Designing a minibinder against a bacterial carboxymuconolactone decarboxylase family protein

The target is a bacterial carboxymuconolactone decarboxylase family protein.

Target sequence: MSSRIPLPTDPSVPKYGTPVDFAVAAFAAAVVRQRALDPTTTELVRLRCARVHDCRLCQSVRNVEAGEVDESLATQVDHHETSVLSERHRVALRLTDAMILDPSAADEALRADARRLFTETEIAELLLDVVKWSQQKASVALRIEVAPREGLSELSFDADGQARVGGAL

Starting binder sequence: HKDDDDDDFDDEEVEKFFKELEELFEKYNGDDNISFYIFFQYERQQFKKAKKNPDAREIFKLLFKKLKKIFIEAFEEAEKKMKKMKQ

Predicted complex (target, then binder):
């Protein structure tokens, strides 16, 4: 079984290319190109997904476009409901948890908060980001998603939306 | 907003979308497909759960409209990329 997740630095991935593989890769890139949601919120959502899915690779990278997210802020995603994160960020992470864990937990209060703090386009993008960051569930289940080094690595995206894992932070 | 609501949206439309994806997965079965299959079944179940709660349903309606559009665009891009990569 091919156990590799798509490599961020190799535009010829996937080499095993069925149309489904290309569509999944194109979907991931198209999601990244959506830019209504601010980079800080996007990175916090990504990090929460990484924690909930327990993806080692995903937890080992930091998006260079989200400079406000230092390690002090990144750790807040673990306890986001009682954290020092802004109300906007906390609601984003409540939406993330609802999407990943239990959609029925998106009750009237969460819906009202989400609509107050985000536009419809931002809500759609936020949830779409969660869909994208959840693509790694099979790799995590098989424990084949390996960080490139013991420390943190740069995560960046090119203009097409292709991910690259770069140097040590 | 009732105007957009069609409903109910769309229990039938959501199920149709996931059935079409399932058919695509079966047509192009390969080693890398296990990741997509797990992802696909997971997402399908999340939509089923969301339909049980009107507030969740409203939020997931926003997701579905965008998700469907993005997948269509992604498919077109993938077919174009495959054509370009042929020798």
């Amino acid at each position: 079984m091919s156990s590799r997740i798509p490599l961020p630095t190799d535009p010829s991935v996937p080499k095993y290319g069925t149309p489904v593989d290309f569509a999944v890769a194109a979907f991931a890139a198209a999601v990244v190109r959506q830019r209504a949601l601010d980079p800080t919120t996007t990175e916090l959502v990504r990090l929460r997904c990484a924690r909930v899915h327990d993806c080692r690779l995903c937890q080992s990278v930091r998006n260079v476009e989200a400079g406000e997210v230092d390690e002090s802020l990144a750790t807040q995603v673990d306890h986001h409901e009682t954290s020092v994160l802004s109300e906007r960020h906390r609601v984003a992470l409540r939406l993330t948890d609802a999407m990943i864990l239990d959609p029925s937990a998106a009750d009237e209060a969460l819906r009202a908060d989400a609509r107050r703090l985000f536009t419809e386009t931002e809500i759609a993008e936020l949830l779409l980001d969660v869909v994208k960051w959840s693509q790694q569930k099979a790799s995590v289940a098989l424990r084949i998603e390996v960080a490139p080094r013991e420390g943190l690595s740069e995560l960046s995206f090119d203009a097409d939306g292709q991910a690259r894992v770069g140097g040590a932070l | 907003h009732k105007d957009d609501d069609d409903d109910d949206f769309d229990d039938e439309e959501v199920e149709k979308f996931f059935k079409e994806l399932e058919e695509l997965f079966e047509k192009y079965n390969g080693d890398d497909n296990i990741s997509f299959y797990i992802f696909f079944q997971y997402e399908r179940q999340q939509f089923k759960k969301a339909k049980k709660n009107p507030d969740a349903r409203e939020i997931f309606k926003l997701l579905f409209k965008k998700l469907k559009k993005i997948f269509i665009e992604a498919f077109e891009e993938a077919e174009k990329k495959m054509k370009k990569m042929k020798q």

All structures and binding outcomes described here are computed predictions, not laboratory measurements.

1. What does Tyr28Val/Glu77Val do to the starting binder, the first template? Binder Tyr28, in helix 1, rests on target Pro19 and Val20, while Glu77, in helix 3, forms a salt bridge with target Arg33. The prediction is essentially unchanged, so the template stays. Val28 reaches the same two partners, and Val77 trades the salt bridge for packing against target Ala26. Neither the aromatic ring nor that charge pair seems essential.

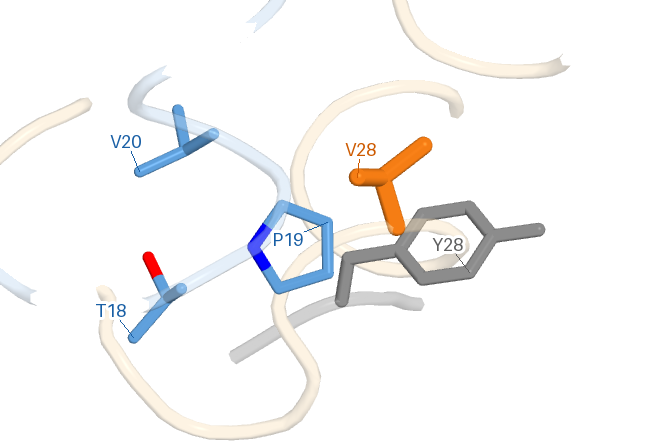
Tyr28Val beside target Thr18, Pro19 and Val20, with the old side chain gray, the new one orange and target residues blue. Here and below, any dashes link polar atoms that lie close in one sampled model; the discussion ignores those that don't recur across predictions.

2. How does Asp55Leu/Leu67Ile fare? In binder helix 3, Asp55 lies against target Asp107, Glu108 and Arg111, hydrogen-bonding to the Glu108 backbone and pairing with the arginine's charge. Leu67 touches target Phe27 and Leu128. The variant comes out far behind in the prediction and is dropped. No reliable binding arrangement emerges. Leucine cannot make aspartate's polar bonds, and a β-branched isoleucine may fit differently, but their effects cannot be separated.

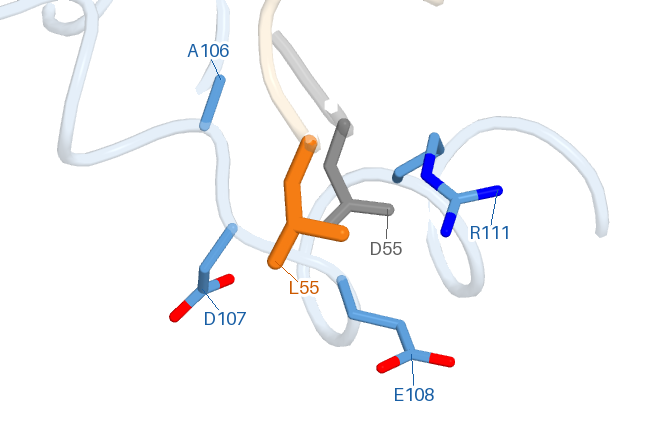
Asp55Leu with target Ala106, Asp107, Glu108 and Arg111.

3. What follows from Ile34Leu/Lys66Arg? Binder Ile34, in helix 2, grazes target Ala138. Lys66, in helix 3, hydrogen-bonds to target Gln34 and lies against it, Ala124 and Leu128. The predicted effect is neutral, and the template is kept. Leu34 brushes target Leu142, while Arg66 retains the hydrogen bond and the packing on Ala124 and Leu128. Either long, basic side chain appears able to do this job.

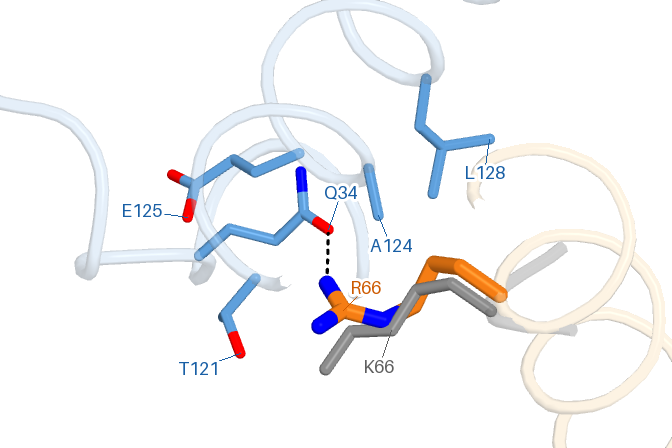
Lys66Arg with target Gln34, Ala124 and Leu128.

4. What happens with Ile59His/Phe71His? Both positions lie in binder helix 3, where Ile59 contacts target Leu95 and Arg111, and Phe71 meets target Phe27. The pair is expected to reduce affinity sharply and is discarded. The model cannot place this binder with confidence. Putting polar rings at two hydrophobic contacts is a plausible cause, though either could be responsible.

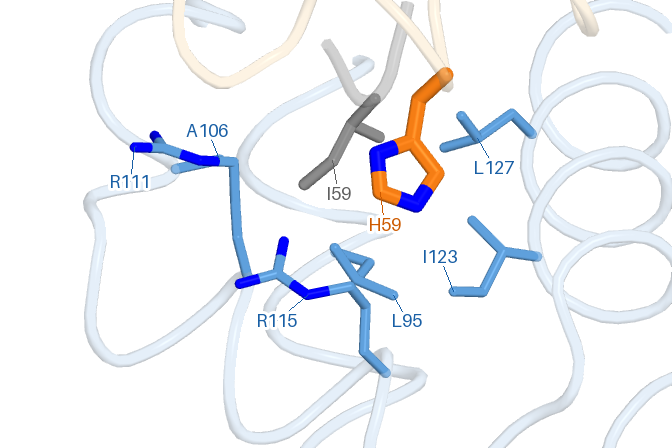
Ile59His with target Leu95, Arg111, Ile123 and Leu127.

5. Where does Ile34Thr/Phe60Val leave the design? Binder Ile34 has only its light touch on target Ala138, whereas Phe60, in helix 3, sits against target Met99 and Pro103. The predicted effect is strongly negative, and the template stands. The variant has no dependable pose. Valine probably cannot fill the space of the phenyl ring, although the threonine may also contribute.

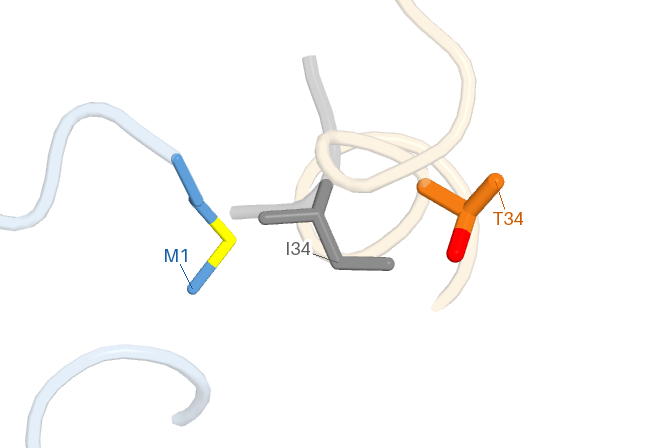
Ile34Thr near target Met1, with the variant laid onto the earlier design's pose.

6. What is the effect of Ala56Tyr/Lys81Tyr? In binder helix 3, Ala56 just reaches target Pro103 and Ala106, and Lys81 has no lasting partner. This variant falls far behind in the prediction and is set aside. Tyr56 now presses on both target residues and Tyr81 meets target Phe22, but binder Asp55 loses its contacts with target Asp107 and Glu108, including the backbone hydrogen bond. A bulky ring at 56 may push its neighbor out of place, a cost that added packing would not repay.

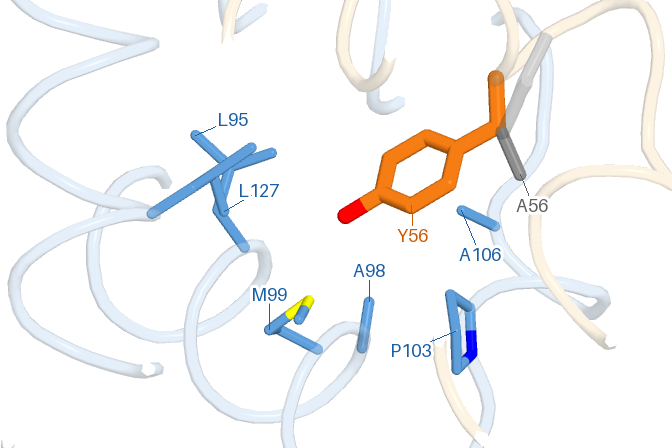
Ala56Tyr with target Met99, Pro103 and Ala106.

7. How does the binder respond to Gln46Pro/Phe60His? Its Gln46, in helix 2, hydrogen-bonds to the backbone of target Met99 and Ile100 and touches Pro103. Its Phe60 covers target Met99 and Pro103. A large reduction in affinity is expected, so neither change is kept. The complex cannot be modelled confidently. Proline removes the hydrogen-bonding amide and tends to disrupt a helix from within, while histidine makes a hydrophobic contact more polar. Either could account for the result.

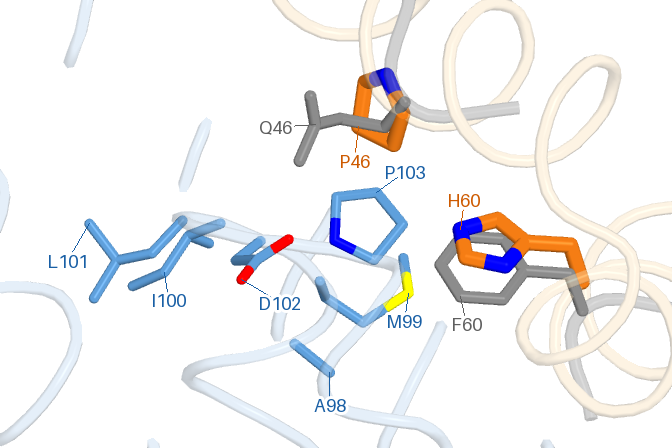
Gln46Pro/Phe60His with target Met99, Ile100 and Pro103.

8. What comes of Lys49Arg/Glu58Asn? Binder Lys49, in helix 2, leans on target Pro103, and Glu58, in helix 3, forms salt bridges with target Arg111 and Arg115. In the prediction the variant lands far behind, leaving the template in place. No trustworthy pose is found. Arginine preserves the charge at 49, so the shorter, neutral Asn58 is the likelier cause, though it is not tested alone.

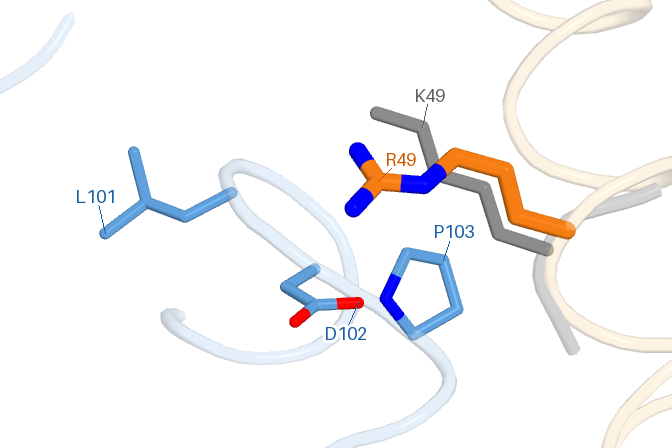
Lys49Arg with target Leu101, Asp102 and Pro103.

9. What does Ser35Glu/Tyr42Phe bring? In binder helix 2, Ser35 skims target Ala138 and Ser139. Tyr42 lies against target Ile100 and Lys137 and hydrogen-bonds to the Ile100 backbone. The variant comes out ahead in the prediction and becomes the template. Glu35 packs against target Lys15 and Ala138, adding a salt bridge to Lys15 and a hydrogen bond to Ser139. Phe42 gives up the hydroxyl's bond but keeps the packing and adds target Ser134. Binder Asn33 also settles against target Tyr16 and Val20. Glutamate's reach and charge offer a likely explanation, but the two changes share the credit.

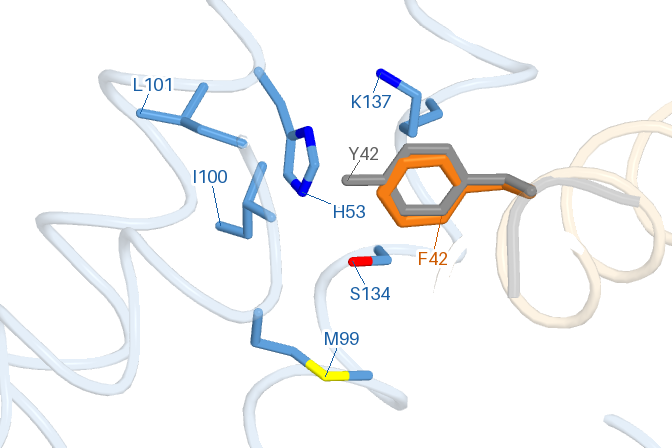
Tyr42Phe with target Ile100, Ser134 and Lys137.

10. How does Asp5Ser/Asn29Asp compare with this template? Both binder residues lie in loops, and neither holds a steady contact with the target. Expected affinity stays about level, and the changes are not adopted. The replacements find no lasting partners either, which probably explains why moving a negative charge between these sites matters little.

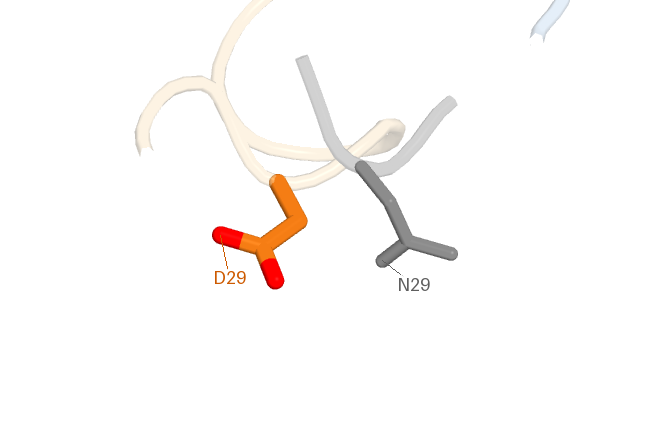
Asn29Asp, with no target residue close enough to be drawn.

11. What results from Lys49Ala/Leu63Gln? Binder Lys49 touches target Pro103, while Leu63, in helix 3, nestles among target Met99, Leu127, Leu128 and Val131. The predicted effect is negative, so the template is retained. Ala49 still reaches Pro103. Gln63 keeps both leucines and adds target Ala124 but loses Met99 and Val131, and the salt bridge from binder Glu58 to target Arg111 disappears. A polar amide probably suits this hydrophobic cluster poorly, although shortening residue 49 may also cost something.

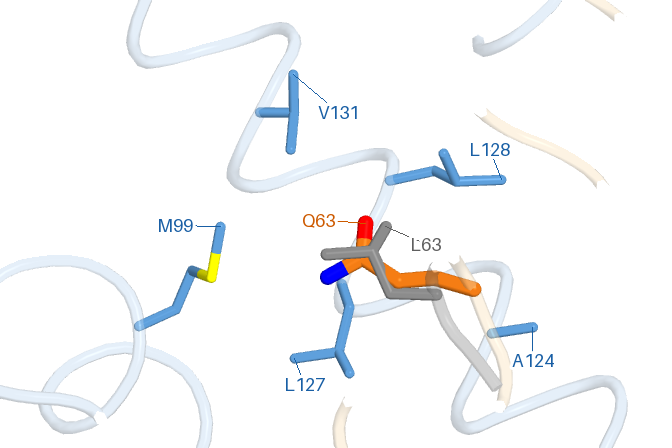
Leu63Gln with target Met99, Ala124, Leu127, Leu128 and Val131.

12. How does Asp6Tyr/Ile34Pro turn out? Binder Asp6 sits in a loop with no stable target contact, and Ile34, at the start of helix 2, now grazes target Tyr16 and Leu142. The pair is expected to enhance affinity and is carried forward as the template. Tyr6 remains without a partner, but Pro34 packs against both target residues. Binder Glu35 gains a hydrogen bond to target Tyr16, and binder Tyr28 a backbone-to-backbone one with target Val20. Proline is well suited to a helix's first turn and may steady this region, though a role for Tyr6 cannot be excluded.

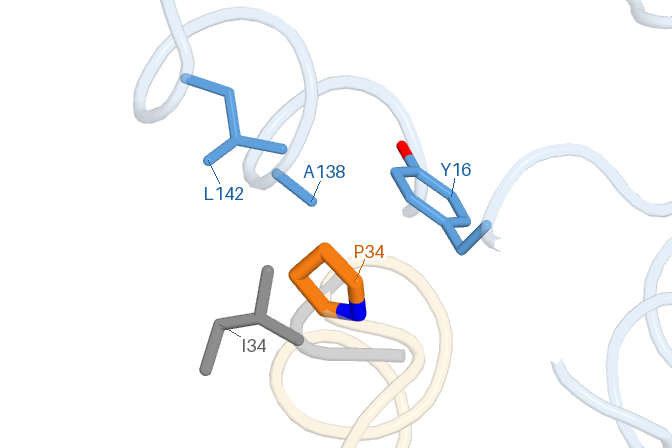
Ile34Pro with target Tyr16, Ala138 and Leu142.

13. What happens under Pro34Ile/Ala56Gly? Binder Pro34 rests on target Tyr16 and Leu142, and Ala56 lightly touches target Pro103 and Ala106. The variant trails by a wide margin in the prediction and is dropped. Ile34 keeps the same partners, and Gly56 brushes target Pro103 and Ser104. However, binder Tyr28 and Asn33 lose their hold on target Val20, backbone hydrogen bond included. Removing proline and adding glycine could each loosen the binder's backbone, which may matter more than their direct contacts.

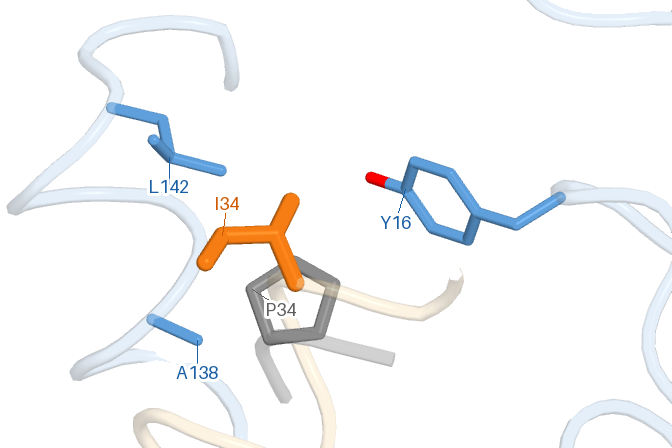
Pro34Ile with target Tyr16, Ala138 and Leu142.

14. What does Asn29Gln/Ile59Phe do? In this template, the binder's loop residue Asn29 contacts target Pro19, and Ile59 sits against target Leu95 and Arg111. Affinity is expected to fall, and the template stays. Gln29 only skims Pro19, while Phe59 keeps its partners and adds target Leu110, Ala114, Ile123 and Leu127. Yet binder Glu58 loses its salt bridge to target Arg111, and binder Tyr28 its contacts with target Val20. The larger ring may shift the binder, or Gln29 may disturb its loop.

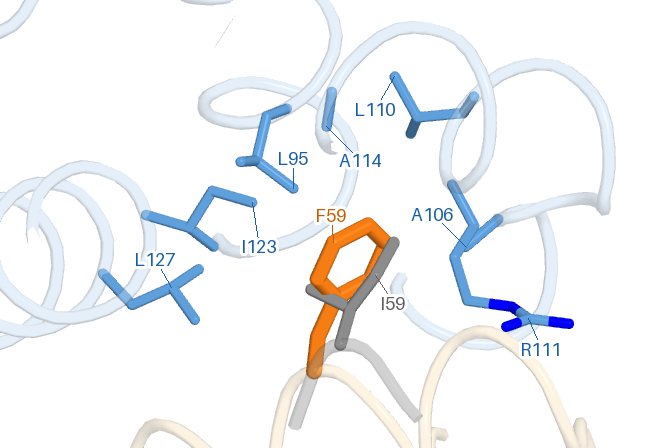
Ile59Phe with target Leu95, Leu110, Arg111, Ala114, Ile123 and Leu127.

15. How does Ile38Phe/Glu76Lys perform? Binder Ile38, in helix 2, lies on target Lys137 and Ala138, and Glu76, in helix 3, has no steady partner. The prediction hardly moves, so the template is unchanged. Phe38 holds Ala138 but not Lys137, and Lys76 stays free of the target. Position 38 appears to accept a larger hydrophobic group, and the charge reversal seems to lie outside the interface.

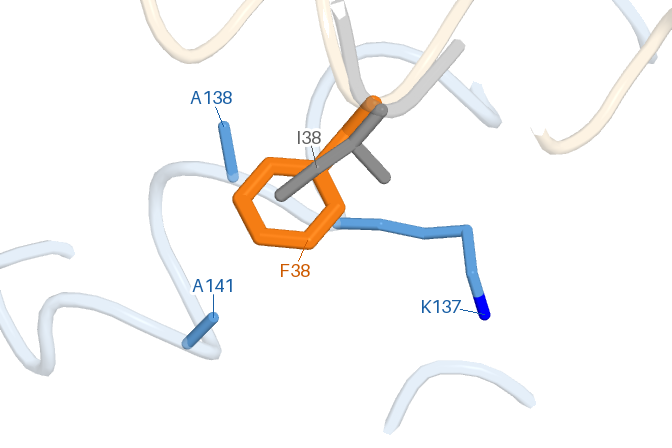
Ile38Phe with target Lys137, Ala138 and Ala141.

16. And what of Ile38Phe/Lys81Tyr? Binder Ile38 again starts against target Lys137 and Ala138, while Lys81 in this template touches target Phe22. The variant comes out level in the prediction and is not taken up. Phe38 keeps both partners and adds target Ala141, and Tyr81 stays on Phe22. The rings apparently offer little over the side chains they replace. Tolerance of Tyr81 here also points toward Ala56Tyr as the main problem in variant 6, although the template differs.

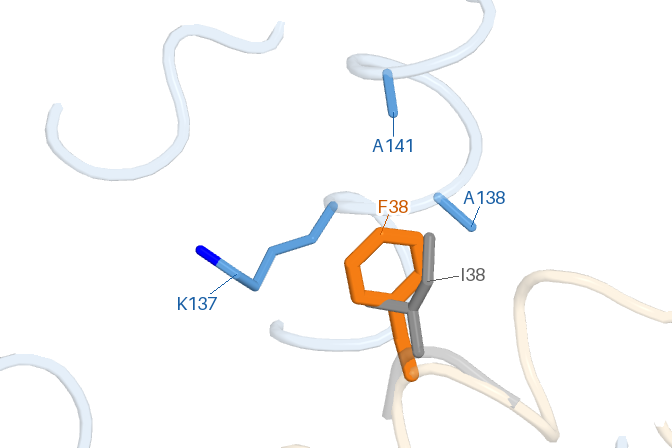
Ile38Phe alongside target Lys137, Ala138 and Ala141.

17. What is the outcome of Lys81Tyr/Met85Lys? Near the end of binder helix 3, Lys81 touches target Phe22, and Met85 spreads across target Pro14, Gly17, Thr18, Pro19 and Phe22. The predicted effect is negative, and the variant is discarded. Tyr81 keeps its contact, but Lys85 merely grazes target Ser12 and Phe22. Binder Met82 also loses target Phe22, and binder Tyr28 loses target Val20. Since Tyr81 is tolerated in variant 16, replacing methionine's flexible, nonpolar chain with a charged one is the probable cause.

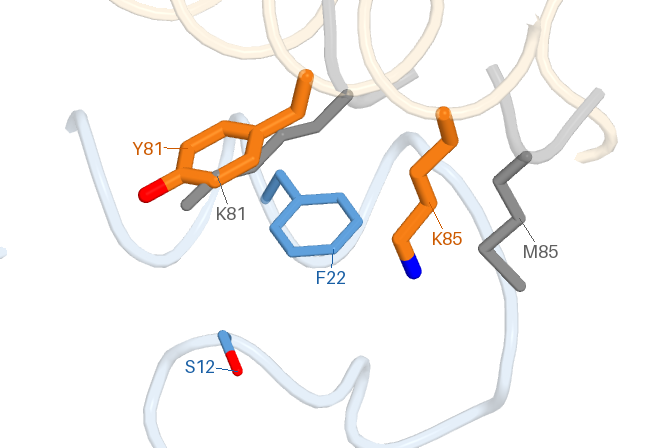
Met85Lys/Lys81Tyr with target Ser12 and Phe22, the old binder laid onto the new pose.

The best design overall is variant 12, which carries Asp6Tyr/Ile34Pro/Ser35Glu/Tyr42Phe. It comes out far ahead of the starting binder in the prediction, with a confidently modelled interface.

Final binder sequence: HKDDDYDDFDDEEVEKFFKELEELFEKYNGDDNPEFYIFFQFERQQFKKAKKNPDAREIFKLLFKKLKKIFIEAFEEAEKKMKKMKQ

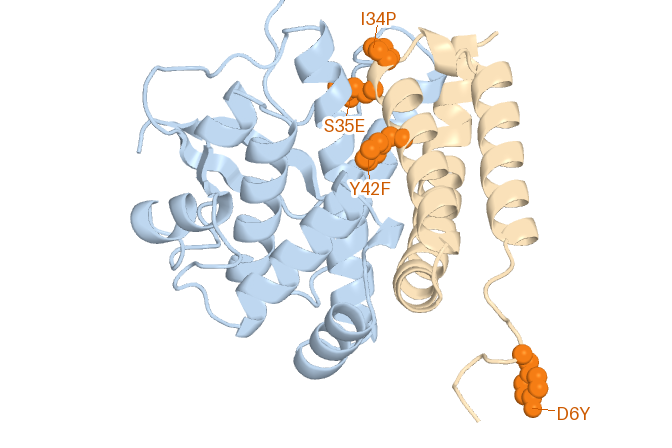
The whole final complex, with the target pale blue, the binder pale orange and the side chains that differ from the start as orange spheres.

What does this target want from a binder? The predictions favor a hydrophobic face along binder helix 3: Ile59 against target Leu95, Phe60 against Met99 and Pro103, Leu63 among Met99, Leu127, Leu128 and Val131, Leu67 and Phe71 against Phe27, and Met85 beside Pro19 and Phe22. Small Ala56 appears to suit its place next to target Pro103.

Around that face, they favor acidic binder residues at 55 and 58 for target Arg111 and Arg115, an amide at 46 for the target Met99 backbone, and lysine or arginine at 66 for target Gln34. In binder helix 2, the preferred combination is Pro34 against target Tyr16 and Leu142, Glu35 reaching target Lys15, Tyr16 and Ser139, and Phe42 against target Ile100.

Because the changes come in pairs, these individual preferences are inferences. The predictions weigh against polar or charged replacements at binder positions 59, 60, 63, 71 and 85, losing the acids at 55 and 58, proline in the middle of helix 2, and tyrosine or glycine at 56. Extra bulk at 38, 59 or 81 brings no predicted gain in these variants, even where it touches more of the target.